# Remodelling a minibinder against a Pseudomonas PaaI family thioesterase

The surface this minibinder covers on its target, a PaaI family thioesterase from Pseudomonas, is a stretch of β-strands bordered by short helices and loops, where hydrophobic and charged side chains lie close together.

Target sequence: MDKDTLFCRTTDGQHSLPHAASLLGWQLILYHKVKRQAEVLFTATSSLTNEEGFIHAGMLSAMIEECMGPAVFAMLASNQVARCTGLDIQLRVPVTPGRFVGVGTQYMSRGHRRYARGELWDEQGTLVVEGTARYEVIQQPLRESAN

Starting binder: SYEDFLKLSDEEKVELLIEKVAPYKKKFKLDEGFEKVLRKALKVIIEMEKAYEKVLKELFENPEEFLDIVVIIPKGREHFRIFVGDINN

Here is the predicted structure of the unmutated complex.
Amino acid sequence: MDKDTLFCRTTDGQHSLPHAASLLGWQLILYHKVKRQAEVLFTATSSLTNEEGFIHAGMLSAMIEECMGPAVFAMLASNQVARCTGLDIQLRVPVTPGRFVGVGTQYMSRGHRRYARGELWDEQGTLVVEGTARYEVIQQPLRESAN
Amino acid sequence: SYEDFLKLSDEEKVELLIEKVAPYKKKFKLDEGFEKVLRKALKVIIEMEKAYEKVLKELFENPEEFLDIVVIIPKGREHFRIFVGDINN
């Protein structure tokens, strides 16, 4: 894998790339090429909680999408990007701040679309969120050096 | 056995898994940097062993599964920067 992969070239907005992942304490731990599966650690602080001390549902949604996204992005060509265009999740139990493991798997690719499923697990091994996501692949215009 | 493995200390678990990978070094084309990154990943996996149960069992029972894992190691590559900084949607 080199500097021209989508991991190296996703976006470079002046404040966008590291901020969401940094807020969630996102760290890619493993990527399984044959399984098309990413395993991500999240360290969620109290800054993500509601008044009751539970992590806000929108933040849990961001976590699970941030493990499904890498499963799709790792398989893209260097001149491709993908955008999440659909997210369906089940919030199974209330959760408090702590560490979480996200498991994202790309299970289908059809035309410009990619499909992934995701799971979010707490430190006790409880499945706290599960879901699926749809992505649209967008190709950069190519000039005379098309490959 | 896997049950006996789970009774080990975290440090012993890491070392045992590294020993299980050793016979596959030829297939990995390993260098020194790969082992350092692998040790960091294993420490996290073992700290979160209940959440990582499936992958931990696979690694214990079938250490050749490490051949499937992408680990980016040194020639000026910024392993964590490549995986962390460039994947947000």

All structures and binding effects here are computed rather than measured, and may be mistaken. Each candidate makes changes to the binder and is compared with the current lead, initially the starting design.

## 1. A41F + I82V + F83Y

A41F + I82V + F83Y is predicted to diminish binding. In the current lead, binder Ala41 grazes target Ile29, while loop residues Ile82 and Phe83 rest against target Cys8 and Met1/Phe7, respectively. The candidate cannot be placed reliably, so crowding at 41 and a disturbed loop remain conjectures. It is set aside.

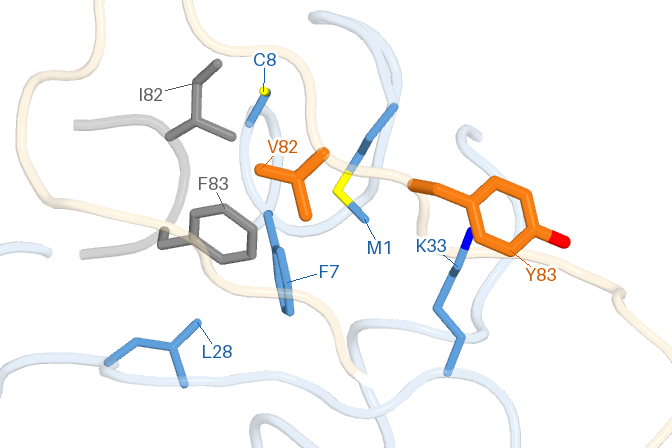
I82V and F83Y near target Met1, Phe7 and Cys8, with old side chains gray, new ones orange and target residues blue. The close-ups each come from a single predicted structure, whose polar contacts are dashed; the text follows the consensus of the predictions, so the two can differ.

## 2. K50E + A51D

With K50E + A51D, predicted binding diminishes. In the binder's fourth helix, Lys50 lies against target Gln124 and Ala51 against target Val101. No dependable complex emerges, but two new carboxylates plausibly suit neither that hydrophobic valine nor the nearby acidic target residues Asp122 and Glu123. Neither change is kept.

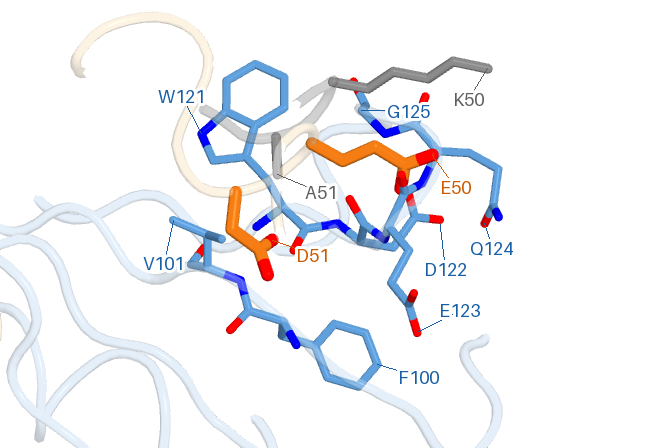
K50E and A51D beside target Val101, Asp122, Glu123 and Gln124.

## 3. I45L + I82V + F83Y

The combination I45L + I82V + F83Y is expected to diminish binding. Binder Ile45 originally brushes target Ile29 and Leu30, and the candidate's position is too uncertain to assign new contacts. The loop changes shared with candidate 1 are suspects, although neither is tested alone. The current lead stands.

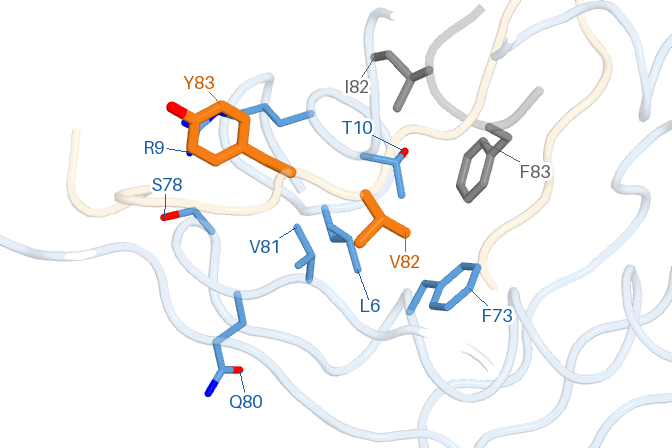
I82V and F83Y with target Leu6, Arg9, Thr10 and Phe73.

## 4. V55I + I82M

V55I + I82M leaves predicted binding essentially unchanged. The larger Ile55 firms up the binder's light contact with target His32 and Glu39, while Met82 gives up target Cys8 as the binder repositions. Gain and loss may cancel, or both may be minor. The pair is not adopted.

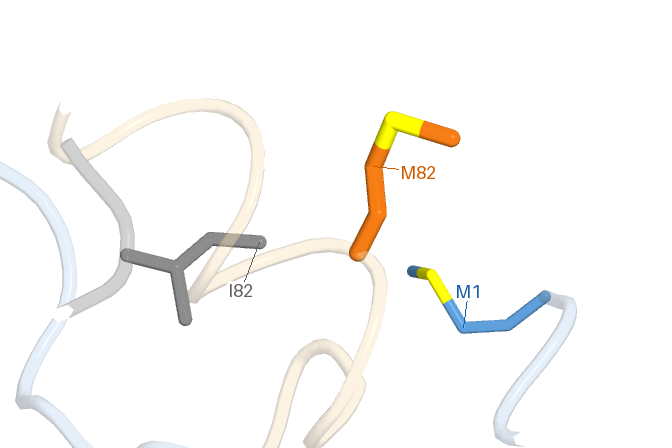
I82M near target Met1.

## 5. E47D + F80Y + N89S

For E47D + F80Y + N89S, the prediction shows little change in binding. Binder Asp47 preserves the salt bridge to target Arg99, suggesting that either acid can serve. Tyr80 gains only a glancing contact with target Thr10, and binder position 89 stays free. The starting design remains the current lead.

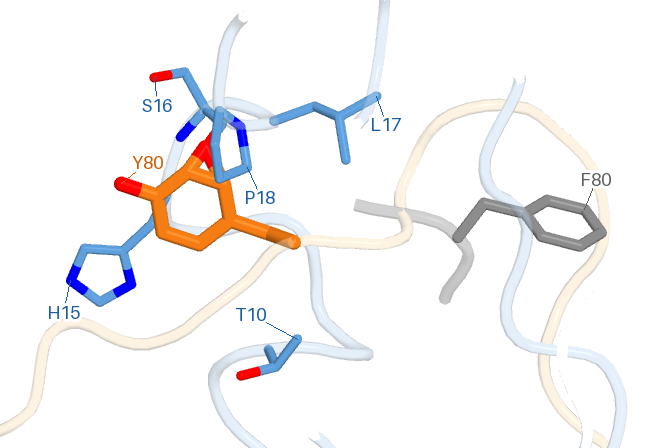
F80Y near target Thr10, His15 and Leu17.

## 6. I82L + G85Y + N88S

I82L + G85Y + N88S is predicted to diminish binding. Of these binder loop residues, only Ile82 originally meets the target, at Cys8. Replacing glycine could restrict the loop, but without a reliable complex the cause is unresolved. The changes are dropped.

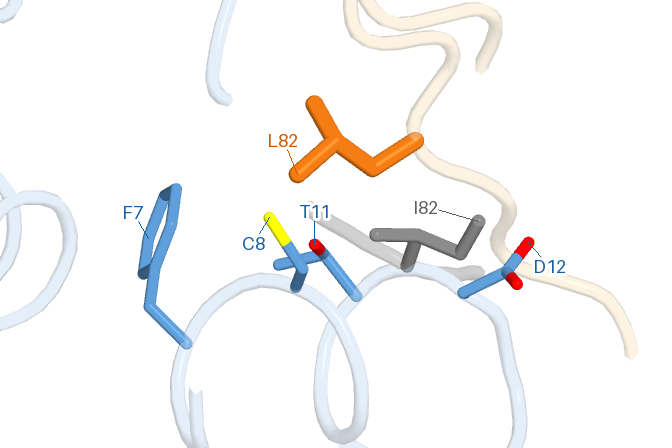
I82L beside target Phe7, Cys8 and Thr11.

## 7. F34Y + M48L + Y52F

F34Y + M48L + Y52F is predicted to boost binding. As the binder resettles, Phe52 keeps target Val101 and trades Glu39 for Ile29, so losing the hydroxyl may fit the ring better to this hydrophobic patch. Binder Leu48 retains target Arg99 and Glu123 but loses methionine's contacts with Phe100 and Val101. Tyr34 stays clear of the target. No change can be credited alone, and all three enter the current lead.

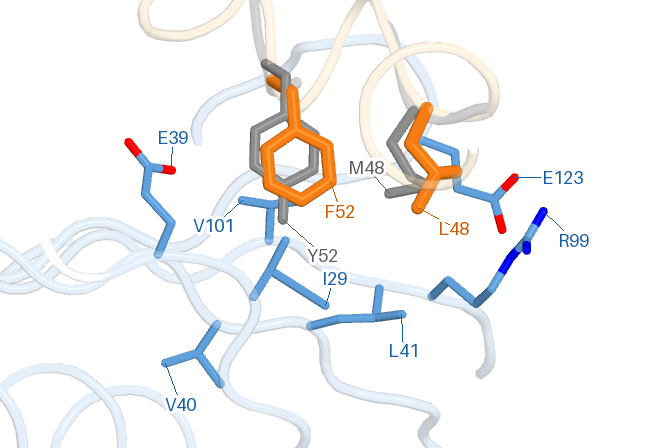
M48L and Y52F among target Ile29, Glu39, Arg99, Val101 and Glu123.

## 8. I45L + E47R + N88E

With I45L + E47R + N88E, predicted binding diminishes sharply. In the current lead, Ile45 sits against target Ile29 and Leu30, Glu47 pairs with target Arg99, and Asn88 is free. The candidate has no trustworthy placement. Replacing a salt bridge with two facing positive charges is the likeliest cause, though Leu45 may contribute. None is retained.

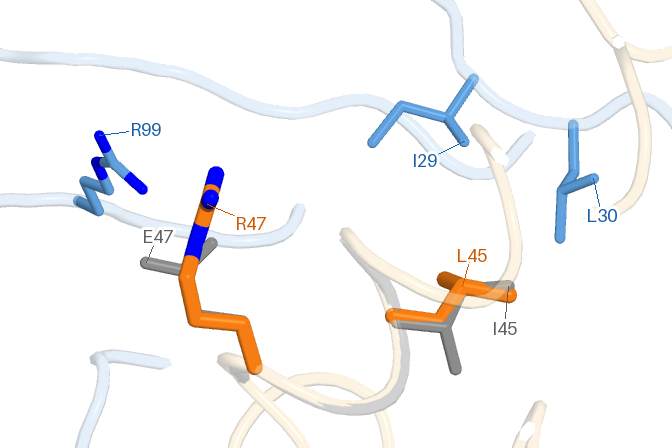
I45L and E47R opposite target Ile29, Leu30 and Arg99.

## 9. I69T + I73F + R81P

I69T + I73F + R81P is predicted to boost binding greatly. Whereas binder Ile73 has no lasting contact, Phe73 lies across target Leu28, Ile29, Leu30 and Tyr31 and forms a backbone hydrogen bond with Ile29. Binder position 69 leaves target Leu30 and His32 to its neighbour Val70; as threonine, it touches target Val34 and bonds backbone to backbone with Lys33. Pro81 loses a faint contact with target Asp12.

The binder's strand appears to settle into a better pairing with the target's, with the aromatic ring covering nonpolar surface. Individual contributions cannot be separated, and all three changes are carried forward.

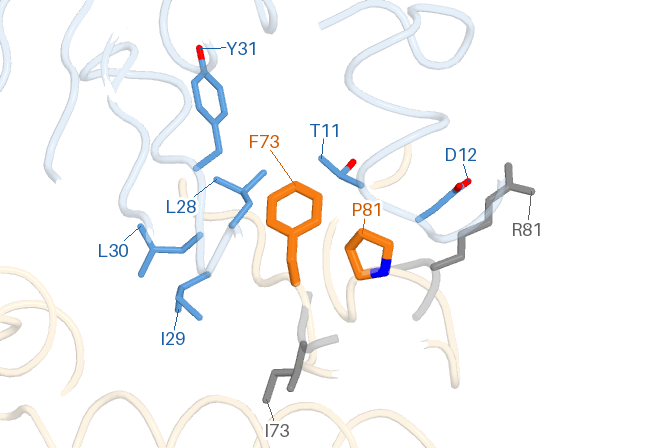
I73F and R81P with target Asp12, Leu28, Ile29, Leu30 and Tyr31.

## 10. A51N + V70Q

A51N + V70Q is expected to diminish binding severely. Binder Asn51 keeps target Val101 and adds a hydrogen bond to the backbone of target Asp122, but Gln70 loses target Leu30, retaining only His32. Binder Glu58 also loses its salt bridge to target Lys35, and Thr69 its contact with target Val34. The new bond apparently cannot repay these losses, and the current lead stays.

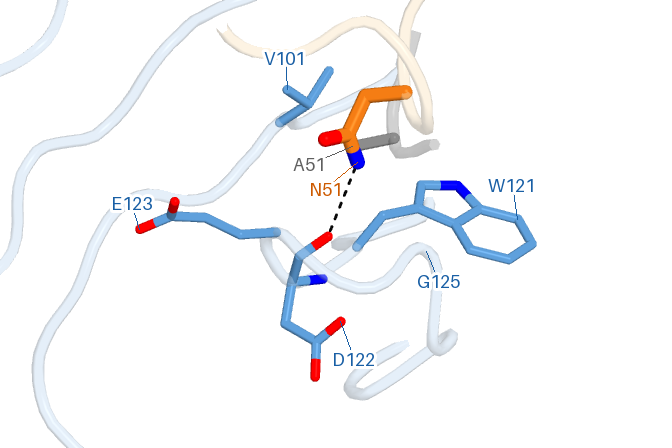
A51N beside target Val101, Trp121 and Asp122.

## 11. E58L + T69K

For E58L + T69K, predicted binding is greatly diminished. Binder Leu58 cannot form the salt bridge to target Lys35, whereas Lys69 keeps threonine's contacts with target Lys33 and Val34. This points toward the lost acid, although adding positive charge near target lysines could also be costly. Both changes are discarded.

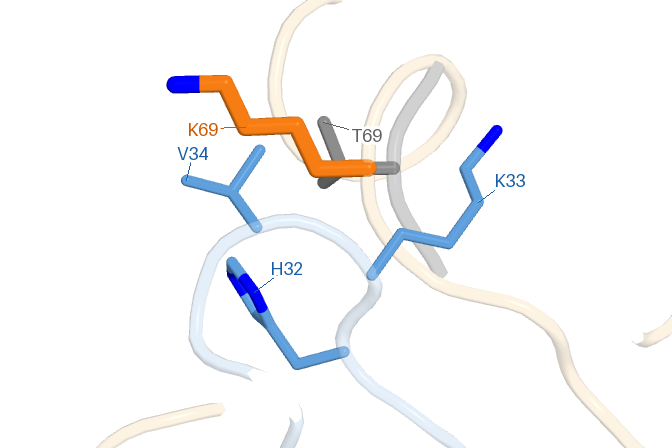
T69K next to target His32, Lys33 and Val34.

## 12. T69I + V70M

T69I + V70M is predicted to diminish binding markedly. Binder Ile69 returns to target His32, giving up Val34 and the backbone bond with Lys33, and Met70 only skims target Leu30. Further along, binder Phe73 loses target Leu28 and its bond with Ile29. The strand pairing seems to loosen at both ends, so the ring alone probably cannot secure it. The current lead is kept.

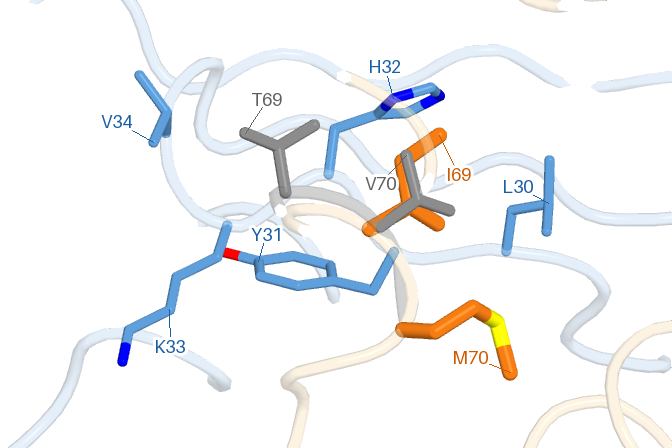
T69I and V70M along target Leu30, His32, Lys33 and Val34.

## 13. I45R + V70S + D86E

Under I45R + V70S + D86E, computed binding diminishes steeply. In the current lead, Ile45 covers target Ile29, Val70 covers target Leu30 and His32, and Asp86 is free. No credible complex results, but putting charged or polar groups at two hydrophobic contacts is a plausible cause. The candidate goes no further.

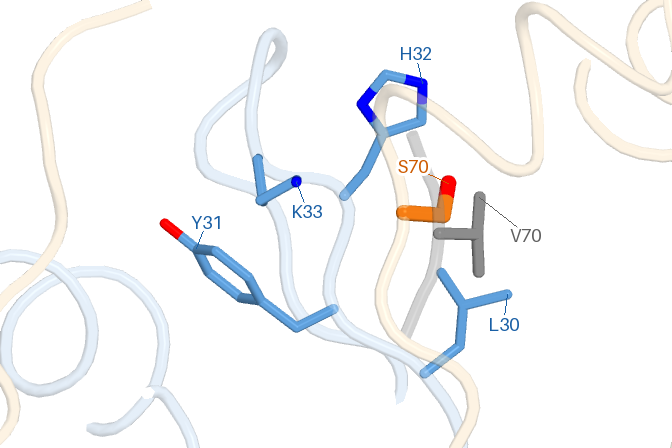
V70S facing target Leu30, Tyr31 and His32.

## 14. G33D + I82D

G33D + I82D is predicted to boost binding. Neither binder position holds a persistent target contact before or after, although the binder moves and its Phe73 reaches target Phe7. Replacing a possibly exposed isoleucine, or a glycine in a helix, could help indirectly, but the contacts do not establish why. Both aspartates join the current lead.

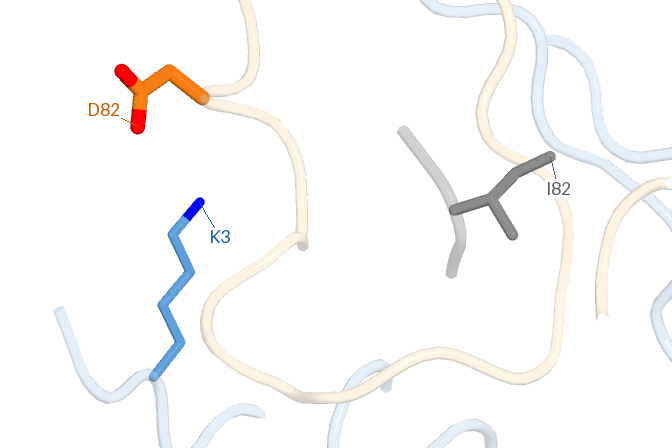
I82D near target Lys3.

## 15. F52Y + E78N + G85S

F52Y + E78N + G85S is expected to diminish binding substantially. Binder Tyr52 keeps target Glu39 and Val101 but loses Ile29, and binder Val55 slips off target Glu39. The two loop positions remain out of contact. Mirroring candidate 7, this suggests a preference for phenylalanine at 52, though that change is never isolated. The current lead is unaltered.

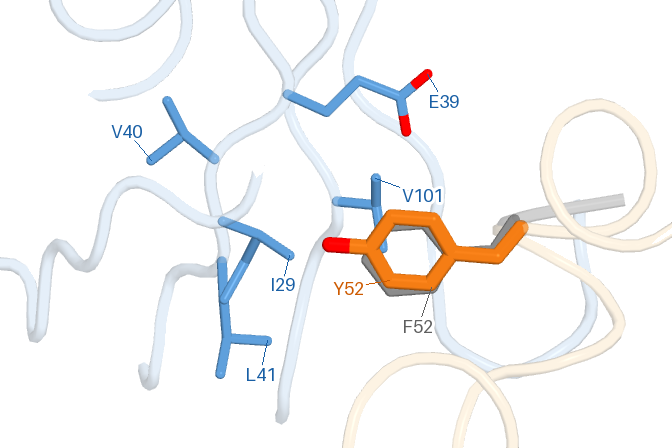
F52Y among target Ile29, Glu39 and Val101.

## 16. F83V + V84Y

F83V + V84Y makes no appreciable difference to predicted binding. Binder Val83 exchanges phenylalanine's contacts with target Phe7 and Tyr31 for a light touch on Ala74 and Met75, while position 84 stays free. Binder Phe73 also loses target Phe7, which therefore seems dispensable and is a doubtful explanation for candidate 14. The changes are not kept.

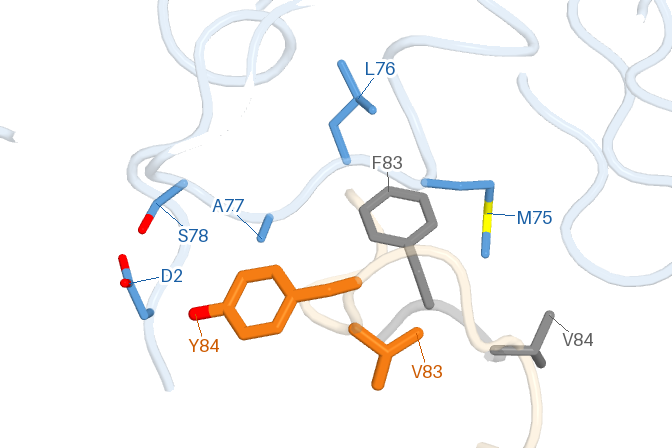
F83V and V84Y near target Ala74's neighbours Met75, Leu76 and Ala77.

## What the target asks of a binder

The best design is candidate 14, which carries G33D + F34Y + M48L + Y52F + I69T + I73F + R81P + I82D. Its interface is modelled with confidence, and it is predicted to bind far better than the starting design.

Final binder: SYEDFLKLSDEEKVELLIEKVAPYKKKFKLDEDYEKVLRKALKVIIELEKAFEKVLKELFENPEEFLDTVVIFPKGREHFPDFVGDINN

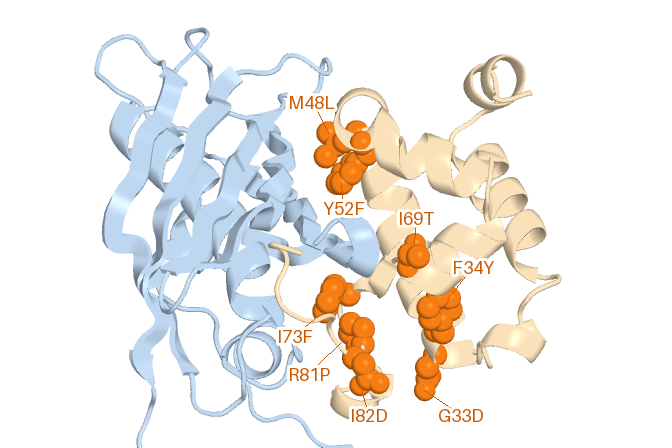
The final complex, with the target pale blue, the binder pale orange and side chains that differ from the start as orange spheres.

The predictions favor a binder strand paired with the target's, through backbone hydrogen bonds from binder Thr69, Val71 and Phe73 to target Lys33, Tyr31 and Ile29. They favor threonine at 69, a compact hydrophobic valine at 70 over target Leu30 and His32, and an aromatic ring at 73 across target Leu28 to Tyr31.

Alongside the strand, binder Ile45, Leu48, Ala51 and Phe52 provide nonpolar cover around target Ile29 and Val101. Acids flank this patch: glutamate or aspartate at binder position 47 for target Arg99, and glutamate at 58 for target Lys35. The binder's terminal loop appears less important, accepting aspartate at 82 and valine at 83, although several candidates that alter it fare worse.

Since changes always come in groups, the cautions are inferences. The predictions argue against removing either salt bridge, placing charged or polar side chains at binder positions 45, 51 or 70, lengthening Val70, returning to isoleucine at 69, or restoring the hydroxyl at 52.